# Sequence variants of a minibinder against a DUF2116 Zn-ribbon protein

The target is a DUF2116 family Zn-ribbon domain-containing protein from Bacteroidota: MDKRKCKICSKQVVGRNDKLFCSVKCKNYYHVNLRKVTNSHVKELDNILHRNRSILLEVLGKRKGQITVQRVVLEKKNFTFKYHTHLHVNSKGKTYHYVYDFAWMEFSNDEILIIRKEK

The starting design is a 66-residue minibinder: MRSRDLRRFGDRALGLFYEALDTGDFERFLRRLRRYAEEHGAQALYEYFVEFMRSFFDDYMRLRRQ

The two are predicted to dock like this:
Amino acid sequence: MDKRKCKICSKQVVGRNDKLFCSVKCKNYYHVNLRKVTNSHVKELDNILHRNRSILLEVLGKRKGQITVQRVVLEKKNFTFKYHTHLHVNSKGKTYHYVYDFAWMEFSNDEILIIRKEK
Amino acid sequence: MRSRDLRRFGDRALGLFYEALDTGDFERFLRRLRRYAEEHGAQALYEYFVEFMRSFFDDYMRLRRQ
């Protein structure tokens, strides 16, 4: 029997060899699903970045504009160094990793500068 | 700073991806998304999105080609 099943509804696909979907509605659903998956990835990354932001806020505190801490302080809080909203490299070649309205930068071996940025 | 920038990046990625589905040119999609990410300092977001979009693209193109 035909091995080709609709990627959306799992009903048997009949017709042309290039047909993934049993109908135009399921083909259109592919495009809707792609947007859903894309939005789900955006949301998951947003959750990671918001968690990272909460960690930076906790470590910095509300009174200070910046602080330098040992990298292990962030590691113990399960901070995810891989993710940022954007990067900025200053004129001295230092890379600032932004997490929304915060930034962090490797100040020296095992030290992290954390900065609260306006907007 | 809010989630708006991530949603904006996601929307841009989708727009470019739909163009790639029309043209069949995934490499052009990668170049354009990478340029957008570099212009906005969002290279980590580019890396995060590319793998799953390649899977969707390959699936779509395989079926079109048959």

The site follows a helical stretch of the target from K27 to H50, where the nonpolar L34, V37, V42 and L45 lie among polar neighbors. Target residues around L20 and Y83 flank it, and the binder faces it with helices 1 and 3. Nothing was tested in the laboratory, so all structures and binding effects are computed.

Each candidate is made from the current lead, initially the starting design, and compared with it. Residues belong to the binder unless marked as the target's.

## The two binder helices along the site

The first mutation, F17->L, replaces a helix 1 phenylalanine that rests against target L34. Bearing this substitution, the binder is predicted to bind more strongly, and it becomes the current lead. L17 keeps the contact, and the distant R64 gains a salt bridge with target D18, although F52 and F56 each lose an interaction. Leucine may fit here more easily than a rigid ring, letting the binder settle differently.

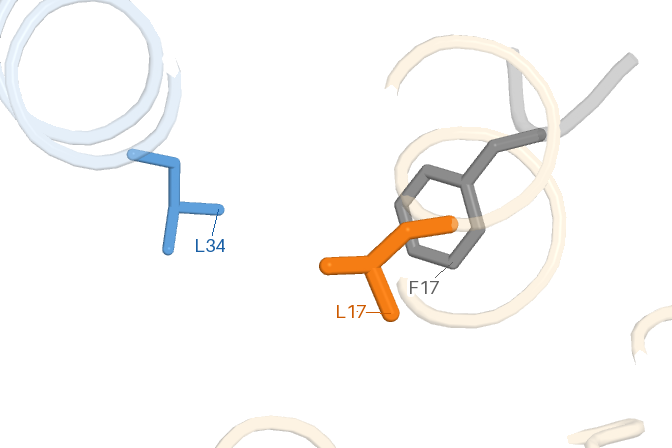
F17->L beside target L34, with the old side chain in gray, the new one in orange and the target's residues in blue. In every panel, a dashed line is a polar contact in that particular model; the text counts only contacts that most of the models share.

The next candidate combines S3->Y with Y48->M. S3 in helix 1 hydrogen-bonds to target D46 and H50, while Y48 in helix 3 lies against target H41, L45 and Y83 and bonds to that histidine's backbone. In simulations of the complex, the variant binds far less favorably than the current lead. No reliable pose emerges. Lost hydrogen bonds could be responsible at either position.

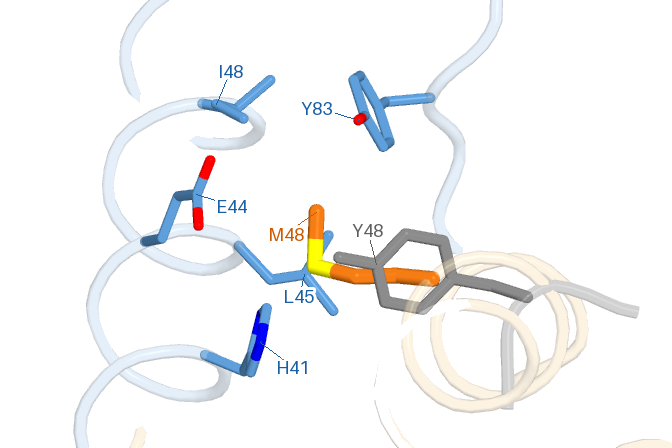
Y48->M among target H41, L45 and Y83.

Y60->I removes a helix 3 ring that contacts target L20, F21 and Y30. With it in place, the modelled binder appears to underperform the current lead. I60 makes no lasting contact, and the R64 salt bridge disappears. The shorter, branched side chain probably cannot span this hydrophobic patch.

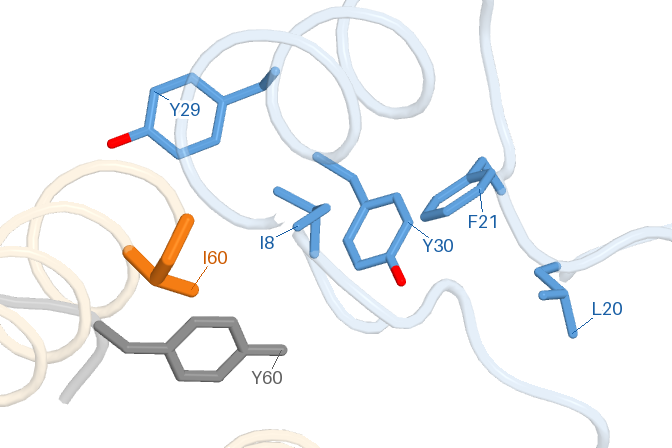
Y60->I near target L20, F21 and Y30.

Y48->V and F52->H alter adjacent turns of helix 3, where both rings meet target H41 and F52 also touches target T38. Bearing both, the binder is expected to bind much less strongly. It cannot be placed with confidence. A smaller residue beside a more polar one plausibly erodes the nonpolar face, but their effects are not separated.

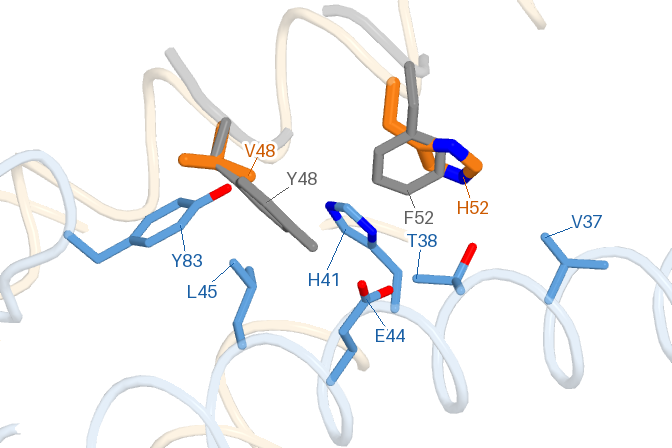
Y48->V and F52->H with target T38, H41, L45 and Y83.

F49->P replaces the helix 3 residue that covers target V42. In simulations, this variant binds far less favorably than the current lead. Its position on the target is uncertain. Proline removes the ring and lacks a backbone amide hydrogen, so it likely disrupts the helix too.

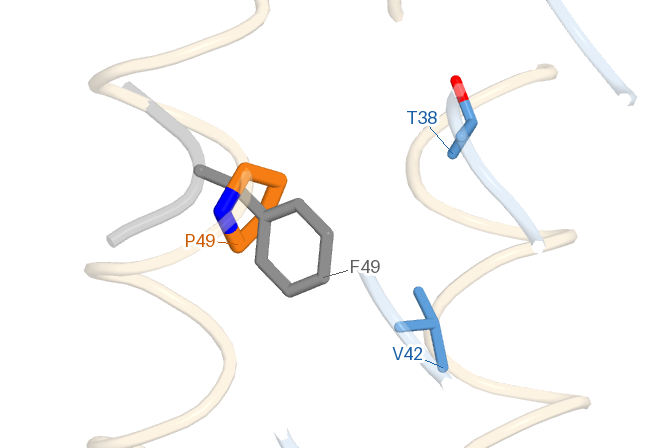
F49->P beside target T38 and V42.

F52->G deletes the side chain facing target T38 and H41, while L63->F enlarges a residue late in helix 3 that touches target K7 and L20. With both in place, the binder is predicted to fall far short of the current lead. No dependable complex results. Glycine could leave a cavity and loosen the helix, though crowding by F63 is also possible.

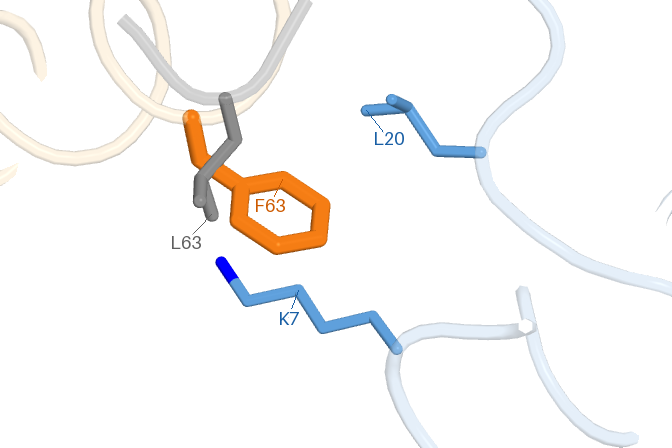
L63->F next to target K7 and L20.

L6->R changes a helix 1 leucine lying against target V42, L45 and D46. It comes with R64->K, at the helix 3 residue that pairs with target D18 and touches target L20. Bearing these substitutions, the binder has much weaker predicted binding. Its contacts are unresolved. Lysine preserves the charge at 64, so burying a new charge at 6 seems the likelier cause.

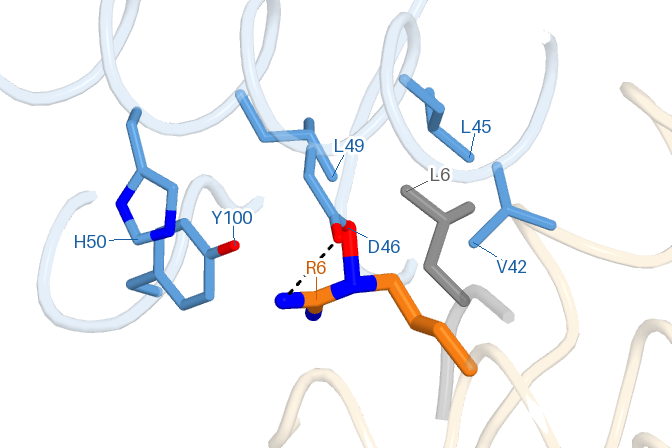
L6->R among target V42, L45, D46 and L49.

## The binder's N-terminus and the surface from target L20 to T38

M1->Q replaces the terminal residue that touches target T85, and S3->Y again replaces the serine bonded to target D46 and H50. In simulations, the variant binds about as favorably as the current lead, which is retained. Q1 has no stable partner, and Y3 leans on target D46 without the hydrogen bonds. This tolerance suggests that Y48->M was the main liability in the earlier pairing.

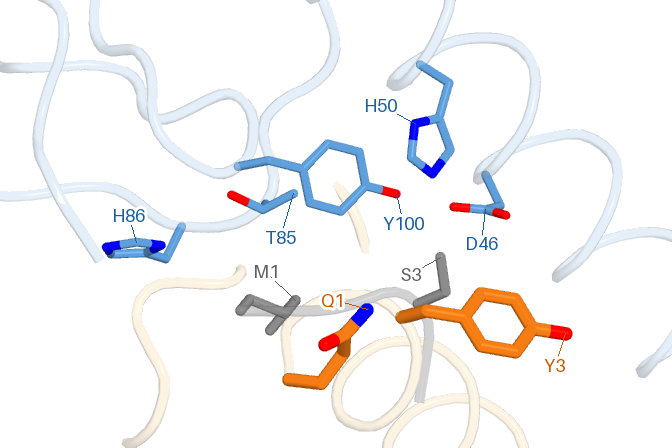
S3->Y and M1->Q with target D46, H50 and T85.

L14->A shortens a helix 1 contact with target L34 and R35, and E51->Q neutralizes a helix 3 residue that grazes target K82. With these in place, the modelled binder appears weaker than the current lead. A14 meets target T38 instead, Q51 has no steady contact, and Y18 loses its hold on target L34 and the target H31 backbone. Leucine's bulk may support this cluster, although its role is not isolated.

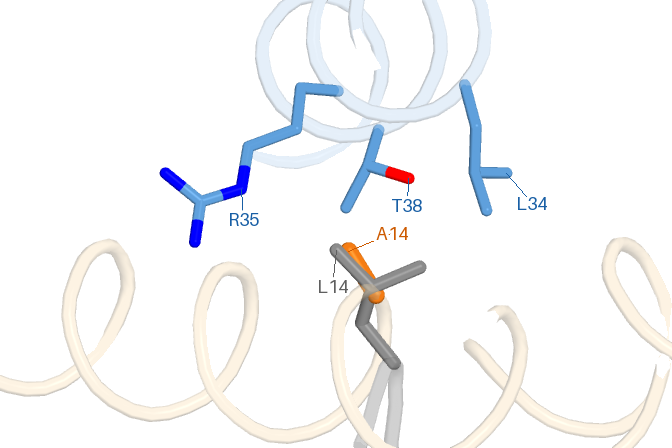
L14->A facing target L34, R35 and T38.

Y60->F removes only the hydroxyl from the ring that spans target L20, F21 and Y30. Bearing this substitution, the binder is computed to bind less strongly. F60 retains only target Y30, suggesting that the hydroxyl adds reach or helps orient the ring.

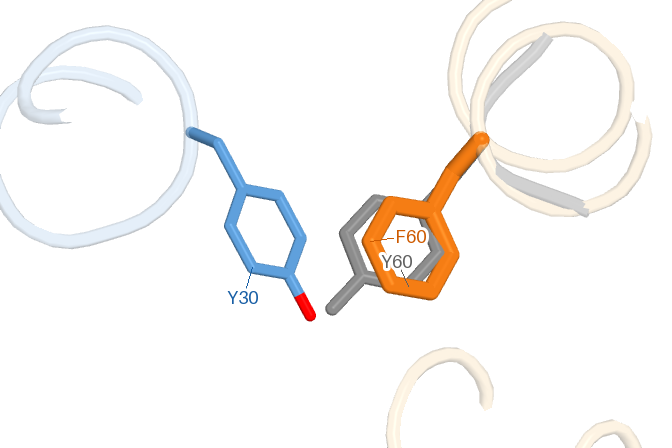
Y60->F beside target Y30, with the old binder superimposed on the new pose.

Y60->F is then paired with Y18->F in helix 1, where the tyrosine contacts target H31 and L34 and bonds to the histidine's backbone. In simulations, this variant binds roughly as favorably as the current lead and is not carried forward. F18 keeps both packing partners, F60 reaches target L20 and Y30, and the L63 backbone bonds to target K7, while R64 loses its salt bridge. Y18->F apparently offsets the cost of Y60->F, perhaps through a shift in pose.

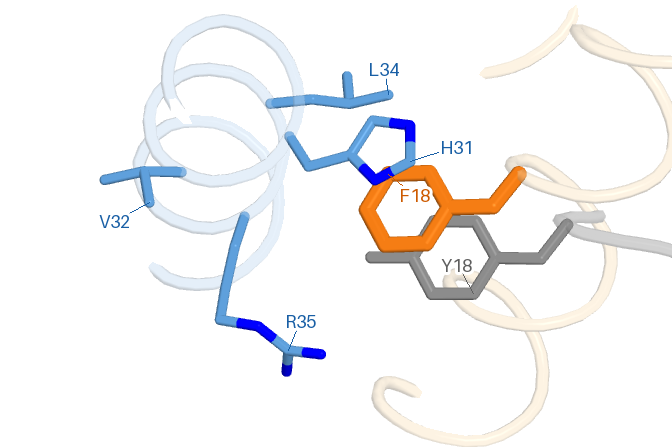
Y18->F near target H31, L34 and R35.

L17->V shortens the residue against target L34, and L63->P replaces the contact with target K7 and L20. With both in place, the binder is predicted to trail the current lead. V17 only brushes its partner, P63 has no persistent contact, and R64 parts from target D18. Reduced reach and distortion of the helix end may both contribute.

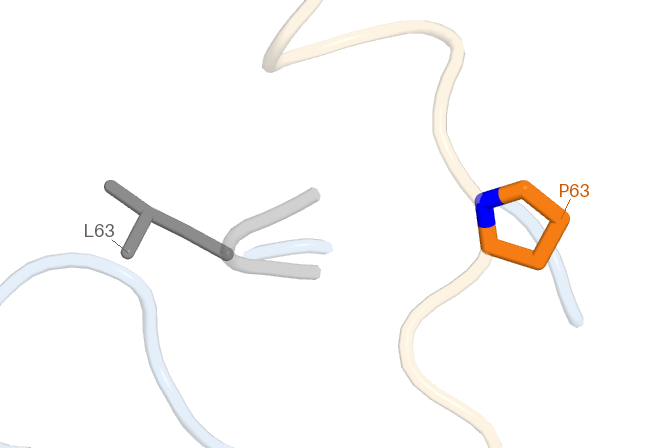
L63->P, with the old binder overlaid on the new pose.

## The target's V42 face, T85 strand and neighboring patches

L45->S puts a small polar residue in helix 3, where the binder's leucine lightly touches target L45 and T85. Bearing it, the binder is expected to bind less strongly. S45 still skims target L45, Y48 gains a hydrogen bond to target E44, and Y60 loses target F21. These mixed changes do not clearly explain the result.

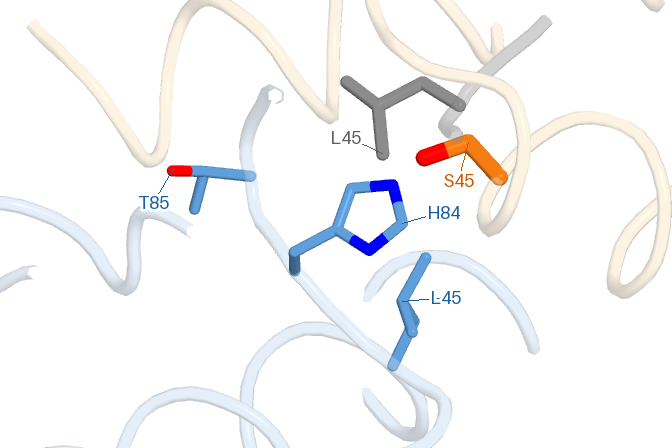
Binder L45->S near target L45, H84 and T85.

L6->Q and F52->N place amides where leucine meets target V42, L45 and D46 and phenylalanine meets target T38 and H41. In simulations, the variant binds far less favorably than the current lead. No trustworthy pose is obtained, plausibly because both polar groups are costly to bury.

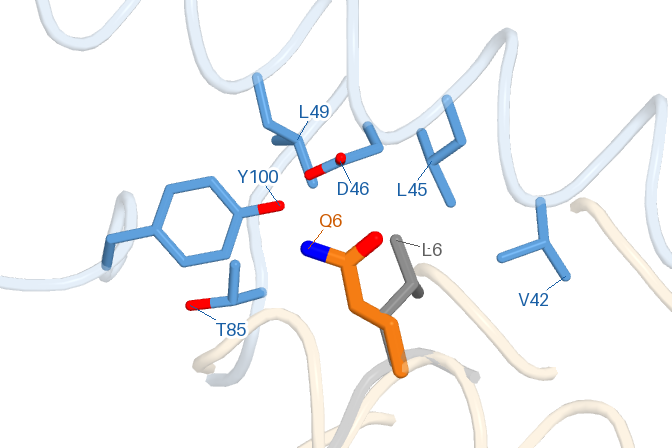
L6->Q among target V42, L45 and D46, with the variant superimposed on the earlier design's pose.

R7->Y replaces a helix 1 arginine that scarcely reaches target V42, and A44->G trims a helix 3 contact with target H84. With these in place, the modelled binder appears to outbind the current lead, and both mutations are carried forward. Y7 settles against target V42, and G44 forms a backbone-to-backbone hydrogen bond with target T85. The ring probably suits valine better than a charge does, and glycine may allow a closer approach; either could account for the gain.

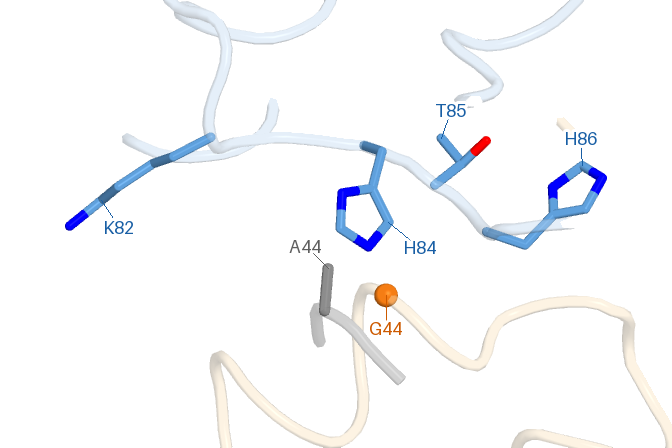
A44->G beside target H84, T85 and H86.

L17->Y enlarges a residue now only in slight contact with target L34, while R64->M removes the charge paired with target D18. Bearing both, the binder is predicted to bind much less strongly. Y17 contacts target L34, M64 keeps only target L20, and Y48 detaches from target H41. The lost salt bridge and displacement by a ring at 17 are both plausible causes.

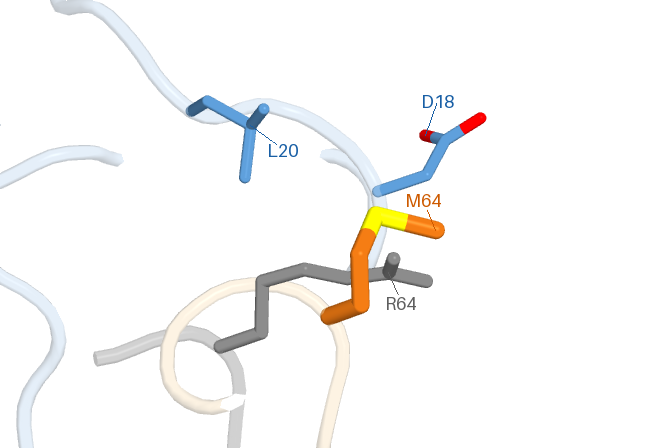
R64->M with target D18 and L20.

L6->F adds bulk against target V42, L45 and D46, while Y48->G removes the ring that meets target H41, L45 and Y83. In simulations, this variant binds far less favorably than the current lead. F6 extends its contacts to target L49 and Y100, but G48 hardly reaches target L45. The added packing seemingly cannot make up for the tyrosine, and may itself disturb the fit.

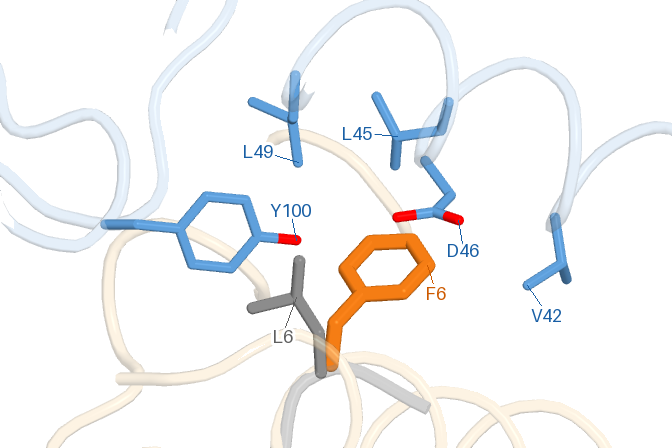
L6->F among target V42, L45, L49 and Y100, with the old binder overlaid on the new pose.

G41->N adds a side chain to a loop that grazes target T85 and H86, and F56->L alters a helix 3 contact with target L34 and V37. With both in place, the binder is predicted to outbind the current lead, which it replaces. N41 rests against target H86, and L56 keeps both partners. The gain may come from the loop contact, an easier fit of leucine, or both.

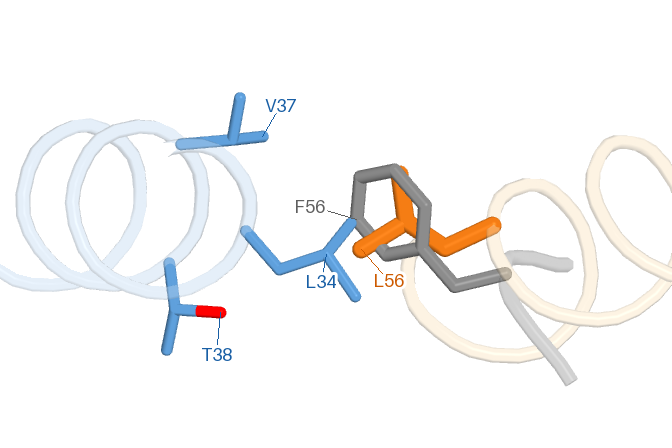
F56->L facing target L34, V37 and T38.

## The whole interface

The best design carries R7->Y, F17->L, G41->N, A44->G and F56->L: MRSRDLYRFGDRALGLLYEALDTGDFERFLRRLRRYAEEHNAQGLYEYFVEFMRSLFDDYMRLRRQ

Its predicted binding is far better than that of the starting design, and its interface is modelled with confidence.

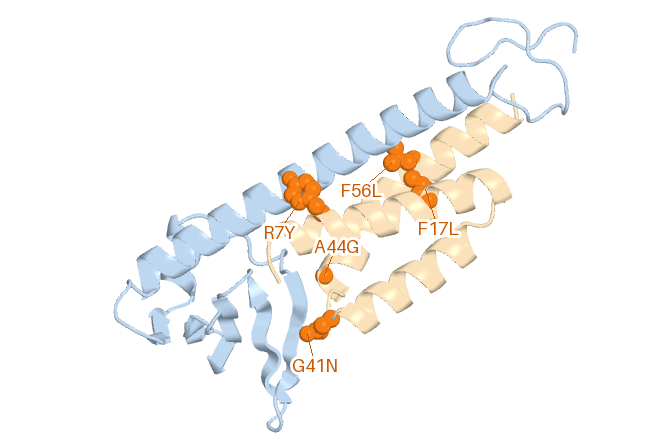
The final complex, with the target in pale blue, the binder in pale orange and side chains that differ from the start as orange spheres.

The predictions favor a continuous hydrophobic face along the target's helical stretch. Aromatic Y48, F49 and F52, together with L6 and Y7, cover the region around target H41, V42 and L45. Near target L34, they favor leucines at 14, 17 and 56 and a ring at 18, whose hydroxyl appears dispensable. Position 60 does best as tyrosine, spanning target L20, F21 and Y30.

At the margins, the preferred design pairs D11, D22 and R64 with target R35, K27 and D18, respectively, and places N41 and G44 near the target's short strand. Positions 1 and 3 appear tolerant. The predictions disfavor proline in helix 3, serine at binder position 45, polar residues at 6 or 52, and loss of the rings at 48 or 52. Only positions 17, 45, 49 and 60 are probed by single mutations, so the other preferences are less certain.